A tryptophan on a helix of the target, a DUF5071 domain-containing protein from Bacillales, is the most distinctive feature of this site: an arginine, an isoleucine and a phenylalanine of the starting binder all lie against it. The binder is a 79-residue minibinder that meets the target mainly through its first two helices and the loop between them.

Target sequence: MENKITELLAALNWHRSQEDQDLAVQELIKYKDEIIHNLISETSKEQWLNVIRIIDKLDISYQINAVPQMLLLLADLNWPGALPAVEIMKRLEIDSIKYYIEDTLRRADKENDTIWIAWIKYLIEEMNVASDFHEYKYILKKAEW
Starting binder sequence: SLSKREVYRKRLIHIVRRFIANGGLDPDHFEELLIHFSDGFEELVEEFLAIGRPLLDAGDLEQFEIEADEFIEKLEAAQ

The tryptophan is Trp119. Beside it on the target are Ile115, Tyr122 and the loop residue Trp145. A second target loop, Asp76 to Pro80, runs between the binder's two helices, and Leu83 and Glu87 follow it on a helix. Trp14 and Lys45 border the binder's connecting loop. Every structure and every outcome here is computed, from predicted complexes judged at their interface, and none is measured. Each variant is compared with the parent, the best design so far, which at first is the starting design.

### Variant 1: R18N/N22Q

Both replacements are on binder helix 1. In the parent, Arg18 forms a salt bridge with target Asp76 and lies against Asn78. Asn22 makes only slight contact with the loop and with Lys45. The variant scores far below the parent, which is kept. Its predicted complex is too uncertain for new contacts to be read. Asparagine has no charge to offer Asp76, which may explain much of the loss, although N22Q is not tested separately.

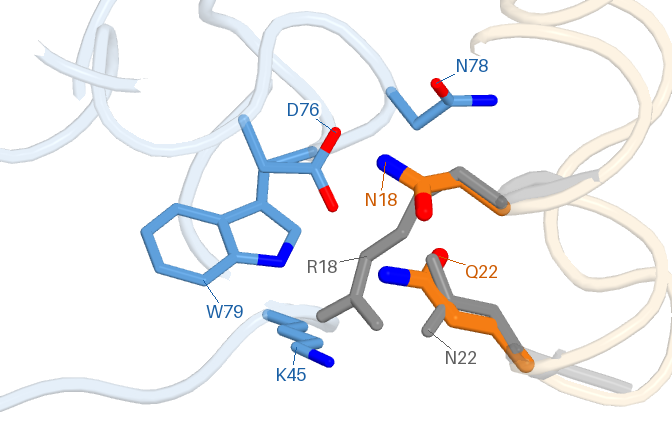
R18N/N22Q laid onto the parent's pose near target Lys45, Asp76, Asn78 and Trp79, with old side chains gray, new ones orange and target residues blue. Throughout, dashed lines are the polar contacts of just the one model drawn; the text counts only contacts that most of the models share.

### Variant 2: H29N

His29, on binder helix 2, hydrogen-bonds through its side chain to the backbone of target Leu77 and Trp79 and rests on Asn78. With asparagine here, the modelled interface improves plainly, and H29N is carried forward into a new parent. The Asn29 side chain bonds to the backbone of Leu77 and Asn78. Elsewhere, binder Asn22 gains a hydrogen bond to Asp76 and Leu25 settles against Trp14 and Lys45, while some contacts of Arg18, His36 and Phe37 are lost. A likely reason is that a compact, neutral amide suits this exposed stretch of backbone.

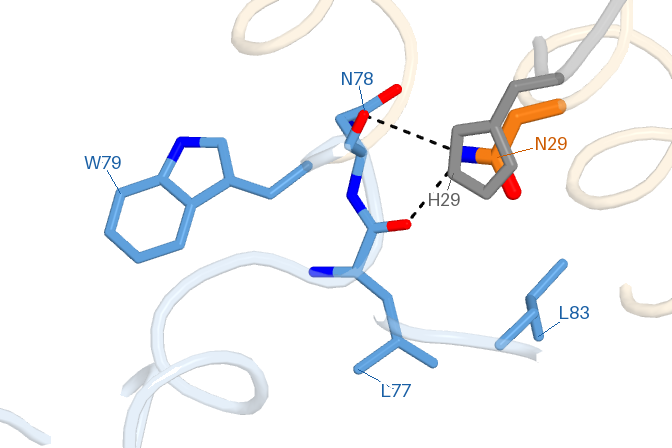
H29N beside target Leu77, Asn78, Trp79 and Leu83.

### Variant 3: V7L/N22E

Val7, near the start of binder helix 1, only grazes target Trp145. Asn22, on the same helix, now hydrogen-bonds to Asp76. Together the replacements are predicted to be strongly deleterious, and the parent stands. No reliable placement emerges, so the new contacts are unknown. Glutamate would set a negative charge near Asp76, which probably hurts, but the share due to V7L cannot be separated.

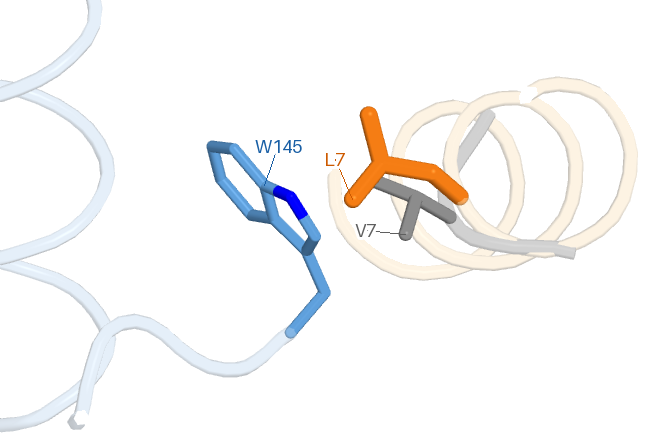
V7L laid onto the parent's pose, with target Trp145.

### Variant 4: H36R/D39G

His36, on binder helix 2, hydrogen-bonds to target Tyr122. Asp39, in the loop that follows, has no steady contact with the target. This variant scores above the parent by a plain margin, and both replacements are carried forward. Arg36 keeps the hydrogen bond to Tyr122 and adds a salt bridge with Glu87, while Gly39 still touches nothing steadily. The contacts point to Arg36, whose charge and broad polar head suit an acid next to a phenol, but D39G is never tested alone.

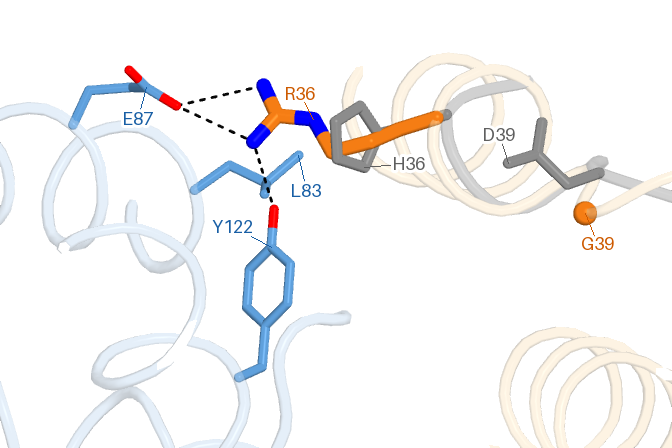
H36R/D39G near target Leu83, Glu87 and Tyr122.

### Variant 5: E32G

Glu32, on binder helix 2, lies against target Leu83. Replacing it with glycine makes predicted binding far weaker, and the parent is unchanged. The model no longer places the complex with confidence. Glycine has no side chain with which to cover Leu83, a probable part of the cause.

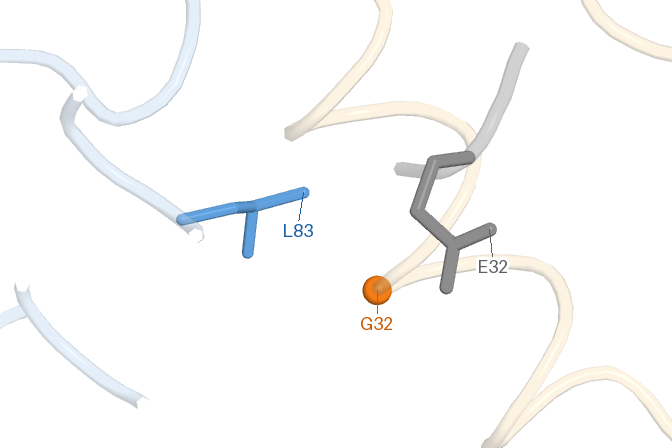
E32G laid onto the parent's pose, with target Leu83.

### Variant 6: R36K

The replacement falls on Arg36, which holds target Glu87 by a salt bridge and Tyr122 by a hydrogen bond. Lysine keeps the positive charge. Even so, the modelled interface deteriorates severely, and arginine is retained. No dependable pose remains to show what Lys36 touches. Charge alone seems not to be enough here: lysine's single amino group may serve the acid and the phenol together less well than arginine's wider head.

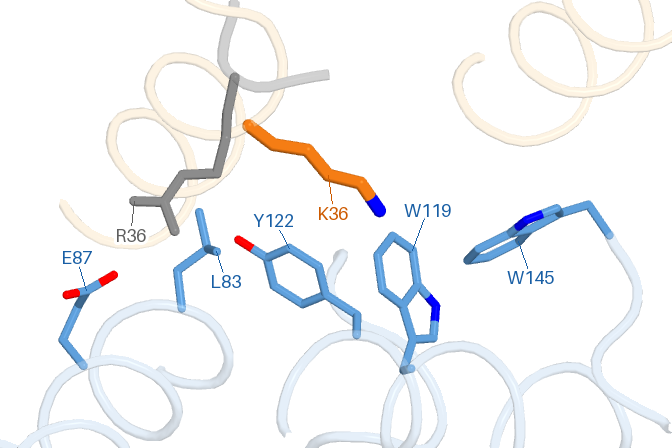
R36K laid onto the parent's pose, with target Leu83, Glu87, Trp119, Tyr122 and Trp145.

### Variant 7: R11Y

Arg11, on binder helix 1, lies against target Trp119 and Trp145. Tyrosine in its place is predicted to be strongly deleterious, so the parent stays. Tyr11 still meets Trp145 but no longer reaches Trp119, and binder Leu25 loses its contact with Trp14. Arginine's long, positively charged chain probably suits the pair of aromatic rings better than a shorter, neutral ring does.

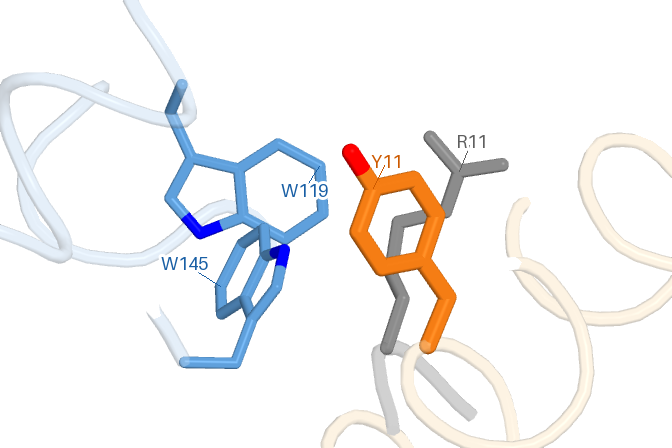
R11Y beside target Trp119 and Trp145.

### Variant 8: N29H

This replacement restores the original histidine at position 29, now alongside Arg36 and Gly39. In the parent, the Asn29 side chain bonds to the backbone of target Leu77 and Asn78. The variant scores far below the parent. His29 keeps the bond to Leu77, loses the one to Asn78, and instead packs against Asn78 and Leu83, with Arg36 also meeting Leu83. The added packing evidently does not compensate, perhaps because the bulkier ring fits this backbone less well.

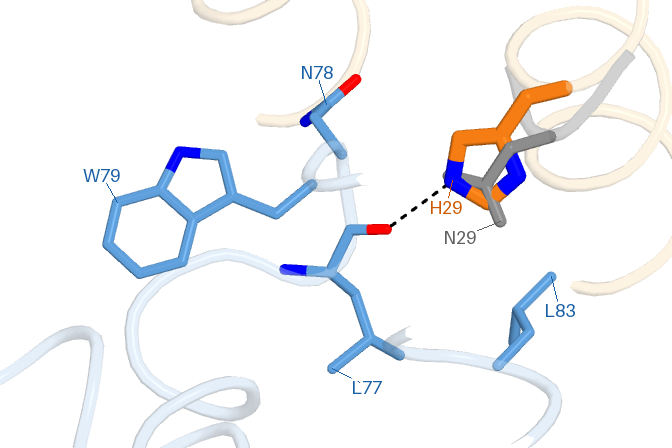
N29H beside target Leu77, Asn78, Trp79 and Leu83.

### Variant 9: E32D/F37K

Both positions are on binder helix 2. Glu32 covers target Leu83, and Phe37 lies against Trp119 and Tyr122. Predicted binding is far weaker with the two replacements, which are dropped. The pose is too uncertain to yield contacts. Lysine gives up an aromatic ring for a charged chain beside Trp119 and Tyr122, a plausible source of trouble, but the shorter acid at position 32 may contribute as well.

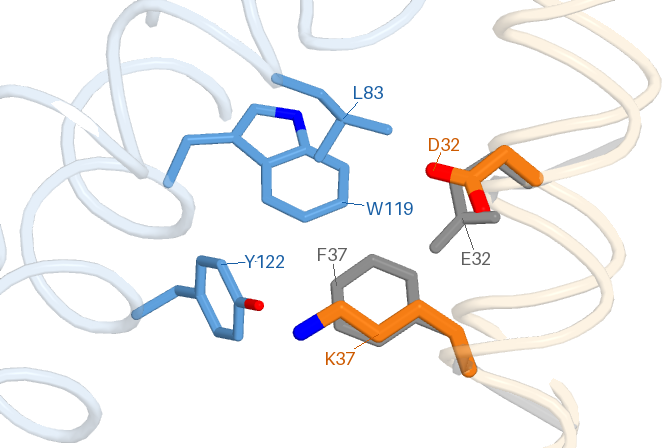
F37K/E32D laid onto the parent's pose, with target Leu83, Trp119 and Tyr122.

### Variant 10: N22R/F30Y

Asn22 hydrogen-bonds to target Asp76 from binder helix 1. Phe30, on helix 2, only brushes Asn78. The pair is predicted to be strongly deleterious, and the parent holds. Again the complex is not placed reliably. Arginine's charge should suit Asp76, so the parent's contacts do not readily explain the result. The extra bulk at position 22 is one possibility, and F30Y is not isolated.

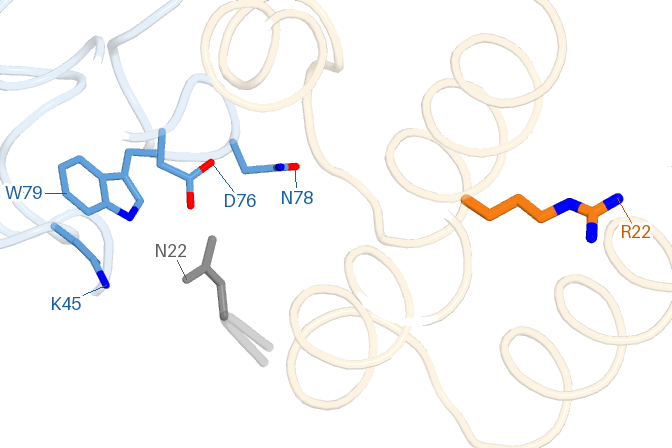
N22R laid onto the parent's pose, with target Lys45, Asp76, Asn78 and Trp79.

### Variant 11: D26P/E32A

Asp26, in the binder's connecting loop, lies against target Trp14, and Glu32 covers Leu83. With both replaced, the modelled interface deteriorates by a large margin. Pro26 keeps Trp14 and adds Pro80, but Ala32 hardly meets Leu83, and binder Leu25 loses Lys45 and Pro80. Alanine is probably too short to cover Leu83, though the proline may share the blame.

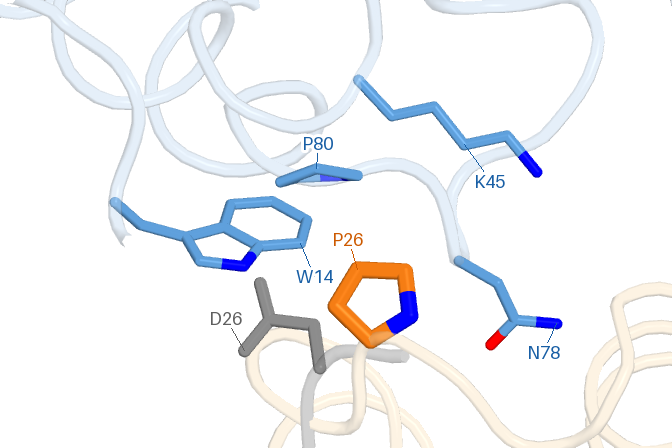
D26P near target Trp14, Lys45, Asn78 and Pro80.

### Variant 12: H14V/N29Y

His14, on binder helix 1, lies against target Ile115 and Trp145. Asn29 bonds through its side chain to the backbone of Leu77 and Asn78. The double variant scores far below the parent, which is kept. Val14 holds the same neighbors. Tyr29 bonds to the backbone of Leu77 and Leu83 and packs on Asn78 and Leu83. Arg18 and Asn22 also gain contacts, but Leu25 loses Trp14, Lys45 and Pro80. The large tyrosine ring may shift the binder enough to cost Leu25 its place, but H14V is not ruled out as a cause.

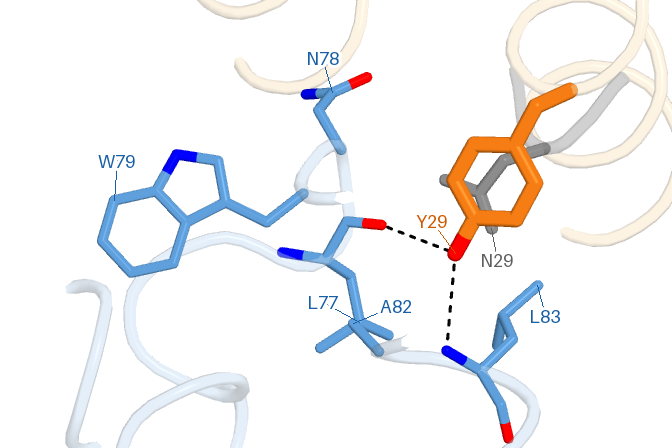
N29Y beside target Leu77, Asn78, Trp79, Ala82 and Leu83.

### Variant 13: F37K

Here the replacement at Phe37, which rests on target Trp119 and Tyr122, is made alone. It is predicted to be strongly deleterious by itself, and phenylalanine stays. No trustworthy contacts can be read for Lys37. A charged chain probably makes a poor substitute for a greasy ring between these aromatic neighbors.

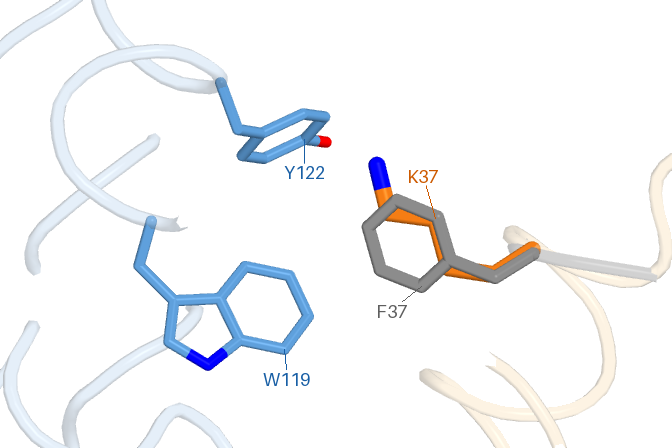
F37K laid onto the parent's pose, with target Trp119 and Tyr122.

### Variant 14: I15H

Ile15, on binder helix 1, lies against target Trp119, and its backbone hydrogen-bonds to Asn78. Histidine at this position makes predicted binding far weaker, and the parent remains. His15 keeps those contacts and even adds a side-chain hydrogen bond to Asn78. In exchange, Asn22 loses Asp76, and Leu25 loses Lys45 and Pro80. A polar ring may simply be less at home than isoleucine against Trp119.

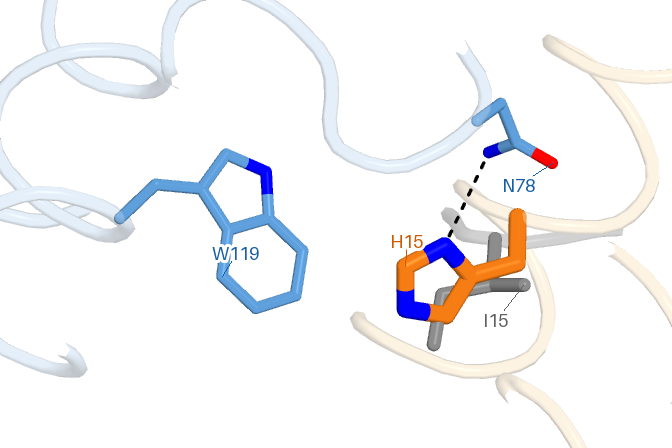
I15H beside target Asn78 and Trp119.

### Variant 15: F19Y/N29D

Phe19, on binder helix 1, makes only marginal contact with target Asn78, while Asn29 bonds to the backbone of Leu77 and Asn78. The two replacements together score far below the parent and are not kept. The prediction offers no firm pose. Aspartate is close to asparagine in size but negatively charged, which may spoil the pairing with the loop. F19Y could also contribute.

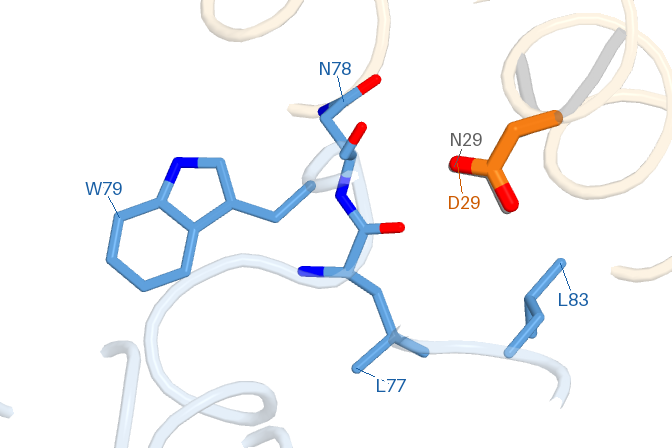
N29D laid onto the parent's pose, with target Leu77, Asn78, Trp79 and Leu83.

### Variant 16: R11K/F37M

Arg11 lies against target Trp119 and Trp145, and Phe37 against Trp119 and Tyr122. The combined variant is predicted to be neutral, with no gain to carry forward, so the parent is unchanged. Lys11 and Met37 keep the same neighbors as the residues they replace. Asn29 and Arg36 gain contact with Leu83, while Arg36 loses its hydrogen bond to Tyr122. Lysine is also long and positive, and methionine is also greasy, which likely explains the tolerance.

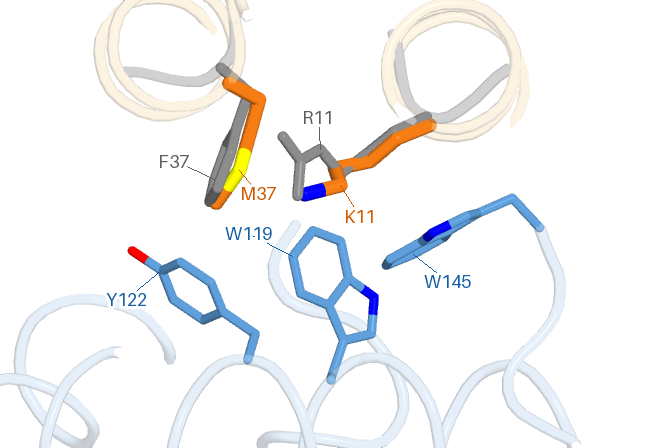
F37M/R11K near target Trp119, Tyr122 and Trp145.

### Variant 17: F19L/L25K

Phe19 barely meets target Asn78. Leu25, in the binder's connecting loop, nestles among Trp14, Lys45 and Pro80. Replacing both causes a large deterioration in the modelled interface, and the parent is retained. No contacts can be assigned with confidence. A lysine at position 25 would bring its positive charge toward Lys45, a likely penalty, though F19L is not tested separately.

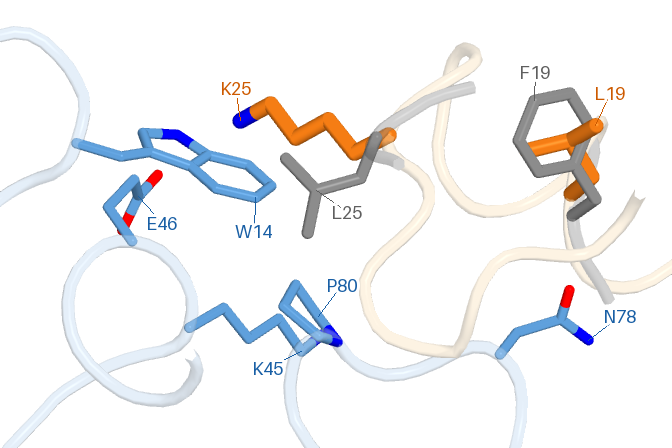
L25K/F19L laid onto the parent's pose, with target Trp14, Lys45, Glu46, Asn78 and Pro80.

### Variant 18: I15L/D26N

Ile15 lies against target Trp119 and bonds through its backbone to Asn78, while Asp26 rests on Trp14. The variant scores below the parent, by a plain rather than a large margin, and is set aside. Leu15 keeps all of its predecessor's contacts. Asn26 leaves Trp14 for faint contact with Leu49 and Pro80, and Asn29 loses its bond to the Asn78 backbone. The losses lie away from position 15, but the pair cannot be divided with certainty.

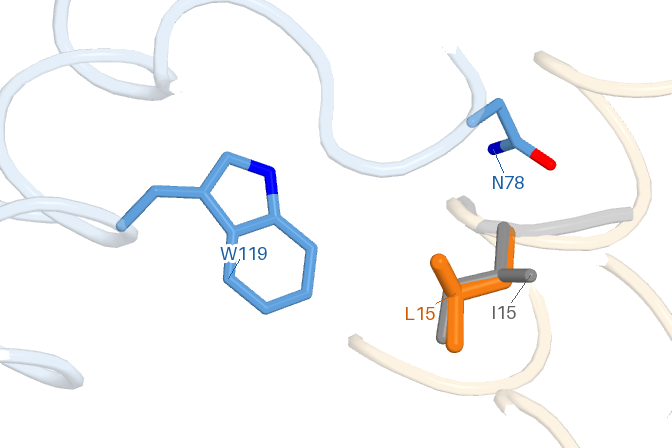
I15L beside target Asn78 and Trp119.

### The final design

The best design is the parent set by variant 4. It carries H29N, H36R and D39G, and its modelled interface scores far above that of the starting binder.

Final binder sequence: SLSKREVYRKRLIHIVRRFIANGGLDPDNFEELLIRFSGGFEELVEEFLAIGRPLLDAGDLEQFEIEADEFIEKLEAAQ

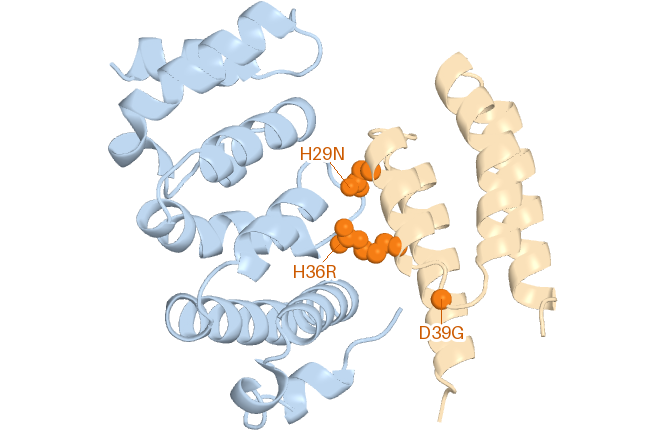
The whole final complex, with the target pale blue, the binder pale orange and the side chains that differ from the start shown as orange spheres.

### What this target wants from a binder

The predictions favor a greasy core around target Trp119. Isoleucine at binder position 15 suits it; histidine does not, and leucine keeps the contacts but is tested only in a weaker pair. Position 37 wants a greasy side chain: phenylalanine serves, methionine appears tolerated, and lysine fails even alone. Position 11 favors a long, positive chain across Trp119 and Trp145. Arginine works and lysine seems acceptable, but tyrosine does not.

Around the Asp76 to Pro80 loop, the need is for matched polarity and modest size. Asparagine at position 29 is the best residue tried for reaching the loop's backbone. Histidine is worse in a direct test, and tyrosine and aspartate fail in pairs. Arginine at position 18 supplies the charge opposite Asp76, and losing it is probably costly. Asparagine at position 22 is the safest choice, since glutamine, glutamate and arginine all appear in failed pairs.

At the edge of the site, arginine at position 36 answers Glu87 and Tyr122 together, and lysine is no substitute. Glutamate at position 32 covers Leu83. Glycine there is clearly harmful, and the pairs containing alanine or aspartate also fail. Leucine at position 25 fits among Trp14, Lys45 and Pro80, where a lysine is best avoided.

The broader lesson is that added contacts do not guarantee a better prediction. Several replacements gain packing or a hydrogen bond at their own position, yet the variant still scores lower, often as contacts elsewhere disappear.